# Side-chain swaps in a minibinder for a DUF4019 protein

An arginine on one of the target's helices plays two roles: it offers the starting binder both a surface to pack against and a positive charge to pair with. The target is a DUF4019 domain-containing protein from Loktanella, possibly just one domain of it, and the binder is a 69-residue miniprotein.

Target sequence: MVSRISLHQRLTPWLLATAFGAATLAPVRAQDTPQIEQSYATALIRDALLAVNHANWTGNYTTLRDYASDAFHDANTATDLSIRLQRVRDERLDLLPVMSVEPVLQRSDVSLDQRIIRLSGYFPLQPRSITFDLEFVREDDRWLIYGLAVGAFETPPRAPAPAAQVDTPAAQD

Starting binder: PLFFFVFINRDPKDVIEALLRFLAAFSGDDDPPVDRWASELDGESVTIDGDDYTLRVTRDGDALIATLE

Modelled complex:
């Protein structure tokens, strides 16, 4: 069954790619809410994305599972993670380039009890940007992966447009 | 695809609703039924027609995929 939405609006394909890849509603910021320093948030994001990248490159999803929070571990077998991350492998998305650029943080929320962090945004890369929406929980004085959302969107072209041989931001193939 | 997003141990409804609200705002729809649309994306697709493009947004289990037709 297909739902149909009619947009009476002039949107270019790259504007749509940016909107989908970066669209997380920014919460209204409160001055008295807990916050996380941006450099530390960036470290958490990069650490989680590289853990996923390592699992996809090695075929070892047990290490990723054991690295994450107890809740994530208990909800996902290594086989589950292998299956759920197959699209990242099929799209040939290499996550290593997140180490070479700074992210654009669109959401950086710390719960009032300081036990949950949600970080979302993207790493601007050509020809595809890496988008993320990550949740971390506080366990044993560490911030551990609780929920993962990762993907990519086609980056708006720069002048001149990218050559056809640049298919991914980190094309190793 | 124009976009893909894989969810693990996340409720994709939160992300899908945010995307649909954003797209509806561009179309001038002030009160879109995003909850209904997000529910209809559970194993199905939503087609978004613009002036000279058609965008298909599909949920494939634990992935959200957008393609330009």
């Amino acid at each position: 069954m297909v739902s149909r939405i009619s947009l009476h609006q002039r949107l270019t394909p790259w504007l749509l790619a940016t909107a989908f890849g970066a669209a997380t509603l920014a919460p209204v910021r409160a001055q008295d809410t807990p916050q996380i320093e941006q450099s530390y948030a960036t470290a958490l994001i990069r650490d989680a994305l590289l853990a996923v990248n390592h699992a996809n490159w090695t075929g070892n999803y047990t290490t990723l599972r054991d690295y994450a929070s107890d809740a994530f571990h208990d909800a996902n077998t290594a086989t589950d993670l292998s299956i759920r991350l197959q699209r990242v492998r099929d799209e040939r998305l290499d996550l290593l380039p997140v180490m070479s650029v700074e992210p654009v943080l669109q959401r950086s929320d710390v719960s009032l009890d300081q036990r949950i962090i949600r970080l979302s945004g993207y790493f601007p890369l050509q020809p595809r940007s890496i988008t993320f929406d990550l949740e971390f929980v506080r366990e044993d004085d560490r911030w551990l992966i609780y929920g993962l959302a990762v993907g990519a969107f086609e980056t708006p072209p720069r002048a001149p447009a990218p050559a056809a041989q640049v298919d991914t931001p980190a094309a190793q193939d | 695809p124009l976009f893909f997003f894989v969810f693990i141990n996340r409720d994709p409804k939160d992300v899908i609703e945010a995307l649909l609200r954003f797209l509806a705002a561009f179309s001038g729809d002030d009160d879109p039924p995003v909850d209904r649309w997000a529910s209809e994306l559970d194993g199905e697709s939503v087609t978004i027609d613009g002036d000279d493009y058609t965008l298909r947004v599909t949920r494939d289990g634990d992935a959200l995929i957008a393609t330009l037709e």

That arginine is R87. Beside it, the binder's first strand runs along a target strand, forming backbone hydrogen bonds with target L148, V150, A152 and E154. Every structure and every verdict on binding here comes from computation, not measurement.

## 1. F5->M + L23->Q

What happens with a flexible methionine in the first strand and a polar glutamine in the first helix? The pair is predicted to be harmless, with no real gain. M5 keeps the phenylalanine's contacts with target T131, F132, D133, A149 and V150 and adds G151, so this patch seems not to require a ring. Where L23 only grazes target L7, Q23 hydrogen-bonds to target Q9 and rests against W14. Elsewhere, binder D60 loses its salt bridge to target R87. Neither swap is kept.

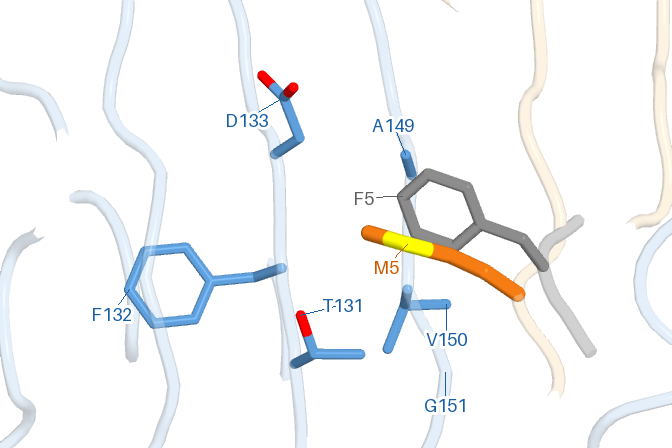
F5->M beside target T131, F132, D133 and A149 to G151, with the old side chain gray, the new one orange and target residues blue. Each close-up shows one of several predicted models, with close polar atoms joined by dashes; the text follows the consensus of the predictions, so the two can differ.

## 2. F3->Y + I8->F

Does the first strand benefit from two larger side chains? Predicted affinity falls. Y3 adds target T131 and A152 to the existing contact with F153, while F8 meets the same target residues as the isoleucine: F72, L81, R84, L85 and L148. However, the pose shifts, and binder R10 loses its hydrogen bond to the backbone of target D133. A rigid ring may crowd the largely hydrophobic pocket around position 8, though either swap could be responsible. Both are dropped.

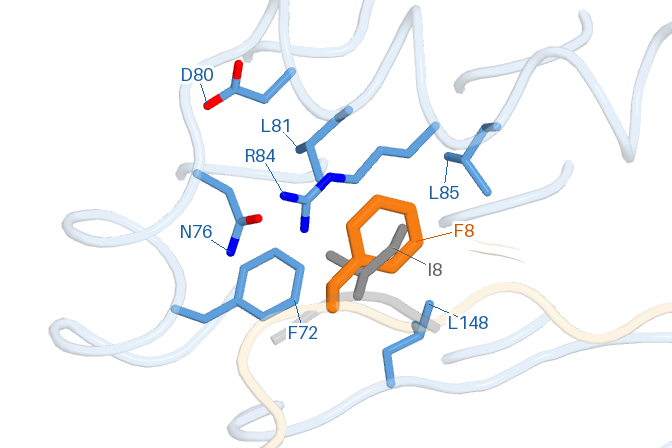
I8->F among target F72, L81, R84, L85 and L148.

## 3. F4->L + Y53->Q

Can a strand and a loop each give up an aromatic ring? This design is predicted to bind about as well as the starting binder, which stays in place. L4 retains target R87, E91 and the backbone bond to A152, but no longer reaches V88, L93 or G151. Y53 only brushes target L7 and Q9, and Q53 has no lasting contact. The lost packing has surprisingly little net effect.

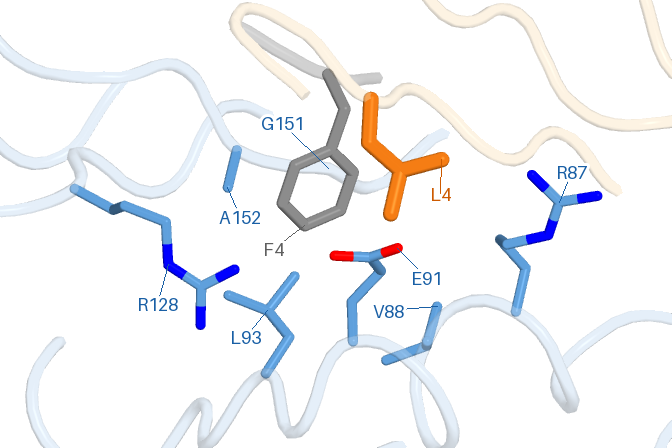
F4->L with target R87, V88, E91, L93, G151 and A152.

## 4. R21->W

What does a tryptophan bring to the first helix? Predicted affinity hardly moves, and the swap is not kept. R21 has no steady partner on the target, and W21 just skims target R107. A large hydrophobic ring presumably adds little without a surface to bury itself against.

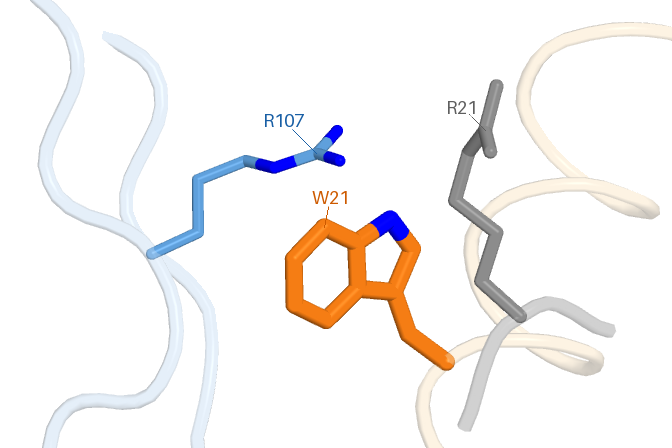
R21->W near target R107, with the old binder overlaid on the new pose.

## 5. F5->M + A25->V

How does methionine at position 5 fare alongside a valine in a loop? The combination is predicted to be helpful and becomes the best design so far. M5 exchanges contact with target D133 for G151, keeping T131, F132, A149 and V150. Neither A25 nor V25 touches the target consistently, but nearby binder F22 now packs against target L16 and F20.

The valine might influence how that stretch sits. Still, neither swap is tested alone, and the methionine brings no net gain in design 1, so the credit belongs to the pair. The gain comes even though binder D60 and D62 lose their salt bridges to target R87 and R84.

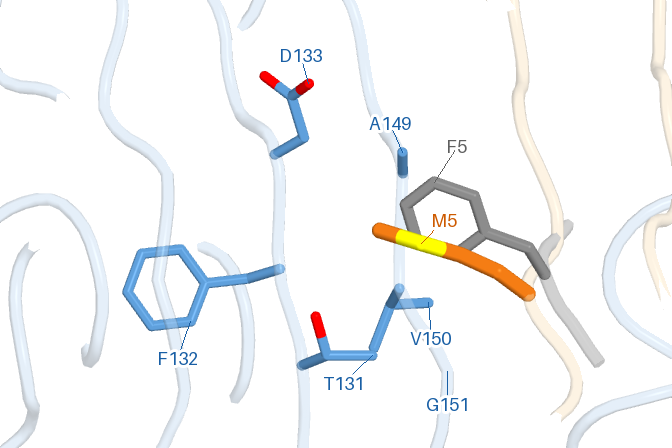
F5->M against target T131, F132, D133, A149, V150 and G151.

## 6. N9->L + R10->A

Can the loop after the first strand turn nonpolar? This design is predicted to bind worse, and both swaps are discarded. L9 packs against target F72 and Y146 but cannot make the asparagine's hydrogen bond to the Y146 backbone. Binder R10 forms salt bridges with target D133 and E135 and lies against G147, whereas the short A10 holds on to nothing. The missing hydrogen bond, the emptied space at position 10, or both could explain the decline.

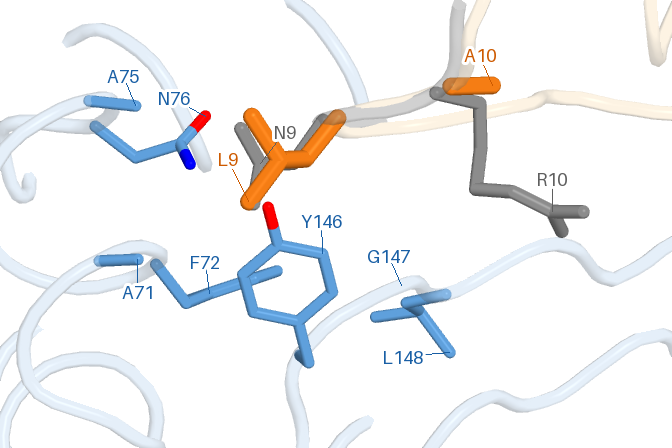
N9->L + R10->A near target F72, Y146, G147 and L148.

## 7. L19->R + D51->Q

What follows from adding a positive charge to the first helix and removing a negative one from a loop? Predicted affinity falls sharply, and the pair is rejected. Unlike the leucine, R19 reaches the target, hydrogen-bonding to Q106, S120 and the backbone of G121. But Q51 loses the aspartate's packing on target H8, Q9 and R10, along with its backbone bond to Q9.

The pose shifts too, separating binder F22 from target L16 and F20, and binder W37 from target I5. The new hydrogen bonds apparently cannot make up for a loosened grip on the target's N-terminal segment, whichever swap causes it.

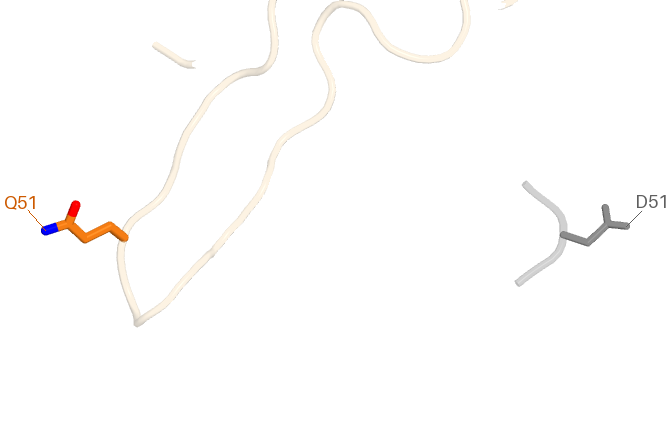
D51->Q, with the old binder overlaid on the new pose and no target residue near enough to draw.

## 8. P1->R + D49->Q

How about an arginine at the binder's N-terminus and a neutral side chain in its second strand? Together they are predicted to be harmful, so neither stays. P1 rests on target E91, while R1 only grazes E154. D49 forms a salt bridge with target R4 and backbone bonds with I5 and L7, and Q49 keeps none of these. Binder S45 also loses its backbone bond to target S3. Weakened strand pairing is a plausible cause, although the proline's loss may contribute.

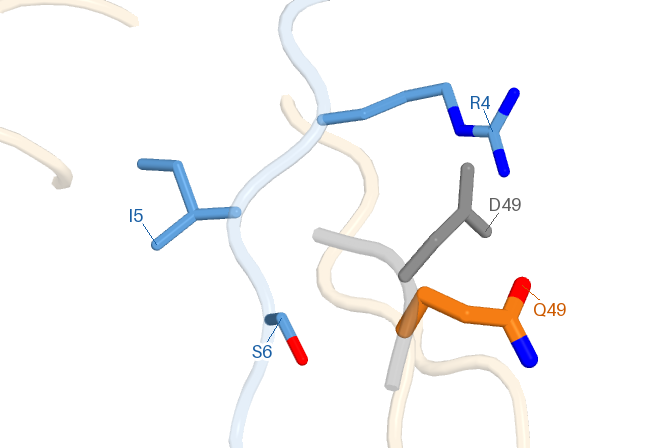
D49->Q beside target R4, I5 and S6.

## 9. F7->L

Will leucine do in place of this first-strand phenylalanine? The design is predicted to bind worse, and F7 remains. The ring packs against target A149, while the leucine makes only glancing contact with L148 and A149. Because alanine is so small, its partner probably needs a long, broad side chain to close the gap.

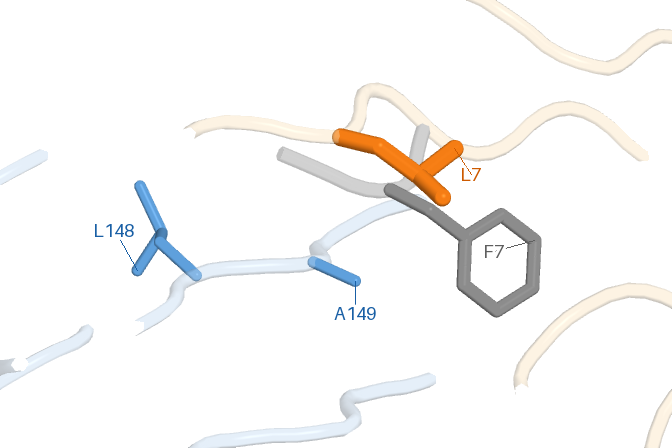
F7->L next to target L148 and A149.

## 10. A18->R

What if an alanine in the first helix becomes an arginine? Predicted affinity rises, making this the best design so far. A18 has no steady target contact. R18 forms a salt bridge with target D133 and hydrogen-bonds to T131 and the backbone of F132. Arginine's length and its charged, hydrogen-donating tip seem well matched to this polar patch, and this time the gain can be assigned to a single swap.

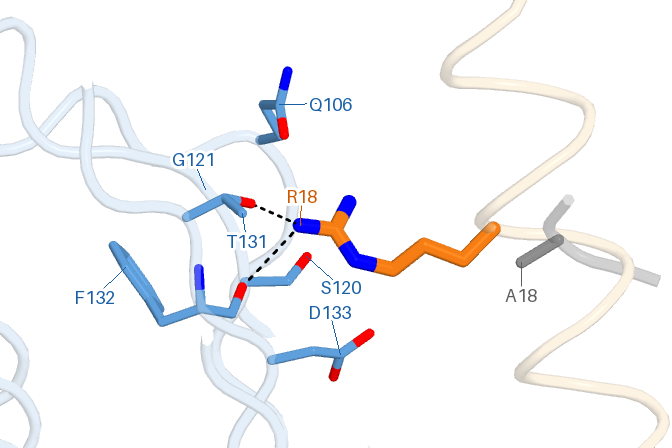
A18->R with target T131, F132 and D133.

## 11. L2->D

Is there room for a negative charge at the start of the first strand? The swap is predicted to be harmful and is set aside. Leucine and aspartate both keep the backbone bond to target E154, so the contacts do not explain the result. Repulsion from that glutamate is possible, as is aspartate's poor tendency to form strands.

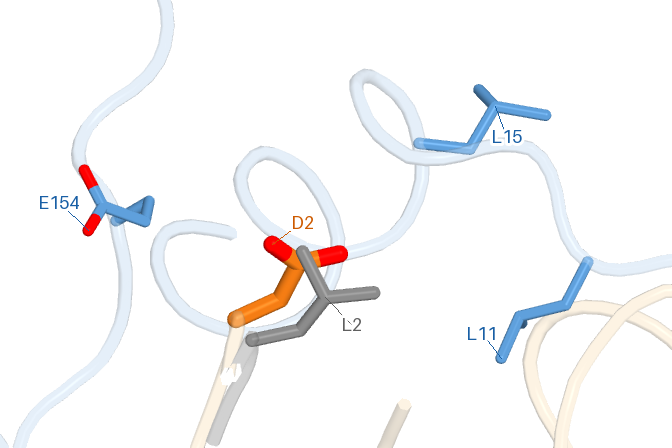
L2->D near target L11, L15 and E154.

## 12. L68->F

How does a larger hydrophobic residue fare in the fourth strand? Predicted affinity drops, so the leucine stays. L68 packs against target L11, whereas F68 meets P13 instead. Binder F3 and F22 gain contacts with target F20 and A19, but binder R18 loses its salt bridge to target D133, and binder W37 leaves target L7. The ring may rearrange the interface at the expense of more useful contacts.

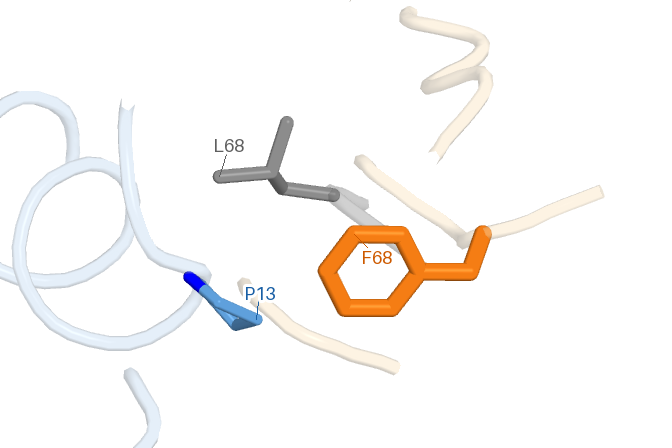
L68->F beside target P13, with the old binder overlaid on the new pose.

## 13. R10->F

Can a ring stand in for the arginine in the binder's first loop? The swap is predicted to be harmless, but with no advantage it is not adopted. F10 gives up the salt bridges to target D133 and E135, while still packing on D133, G147 and L148 and adding A149. It also removes a positive charge near target R118. Set beside design 6, this suggests that bulk here may matter more than charge, although that design also changes N9 and lacks R18.

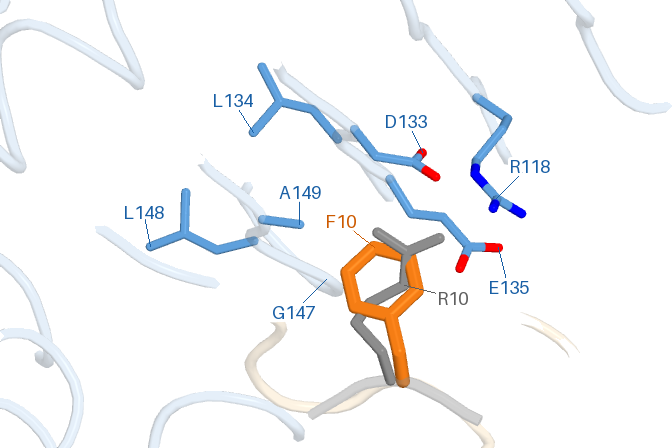
R10->F among target R118, D133, E135 and G147 to A149.

## 14. V6->I

Does one extra carbon in the first strand matter? Predicted affinity is essentially unchanged, and valine is retained. Both residues pack against target R87 and keep the backbone bond to V150. Both are also beta-branched and comfortable in strands, which probably makes them interchangeable here.

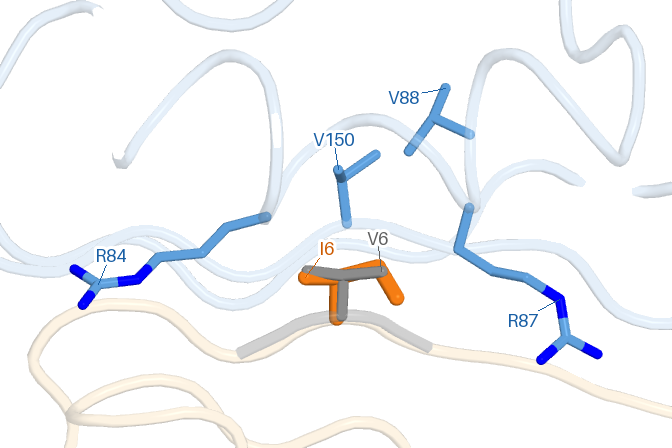
V6->I near target R84, R87, V88 and V150.

## 15. F3->L + D62->N

What comes of a smaller strand residue together with a neutralized loop aspartate? This design is predicted to bind better, and both swaps are carried forward. L3 packs against target F153 just as the phenylalanine does. D62 only brushes target A75 and R84, and N62 does the same while also skimming N76. Elsewhere, binder D14 gains packing on target R118, and binder M5 leaves target V150. These small changes do not clearly explain the gain, and neither swap can claim it alone.

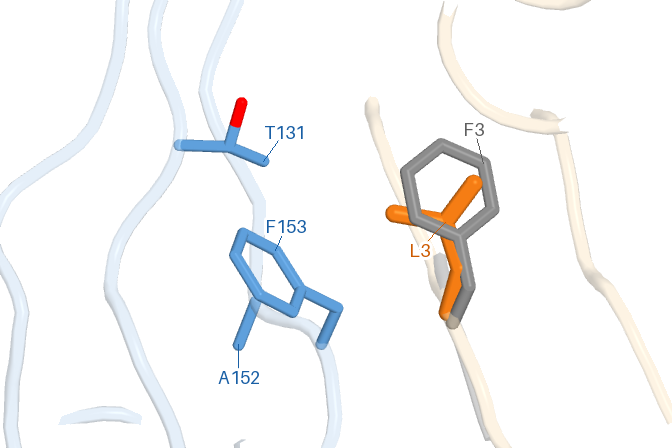
F3->L beside target T131, A152 and F153.

## What this target wants

Design 15 is the best overall, carrying F3->L + F5->M + A18->R + A25->V + D62->N. It is predicted to bind far better than the starting binder, with a confidently modelled interface.

Final binder: PLLFMVFINRDPKDVIERLLRFLAVFSGDDDPPVDRWASELDGESVTIDGDDYTLRVTRDGNALIATLE

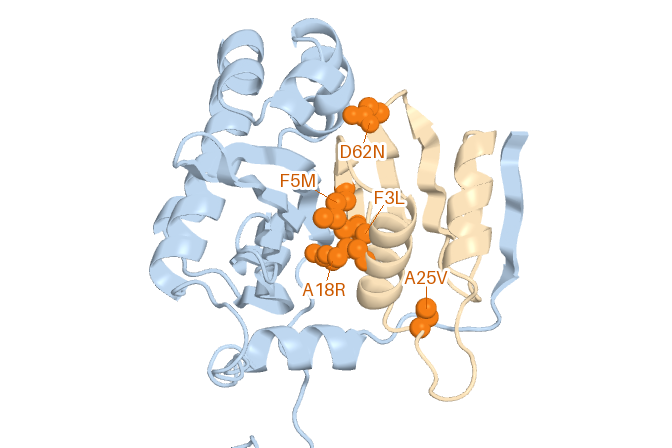
The whole final complex, with the target pale blue, the binder pale orange and side chains that differ from the start as orange spheres.

The predictions favor a hydrophobic first strand paired with the target's L148 to E154 stretch. Along it, they support leucine over aspartate at binder position 2 and a ring at 7, over target A149. The best design has leucine at 3, methionine at 5 and isoleucine in the pocket at 8, though these positions are only varied in pairs. Position 6 accepts valine or isoleucine, and 4 appears to tolerate leucine.

Beyond that strand, the clearest predicted gain comes from arginine at binder position 18, facing target T131 and D133. Position 10 accepts a large side chain, charged or aromatic. Binder N9, D49 and D51 seem worth preserving, the aspartates helping to hold the target's N-terminal segment, although each is only replaced alongside another swap.

The predictions argue against a ring at position 68, against enlarging 3 and 8 together, and against stripping the polar side chains from 9 and 10 at once. Above all, they disfavor gaining new contacts at the cost of the existing strand pairing and packing.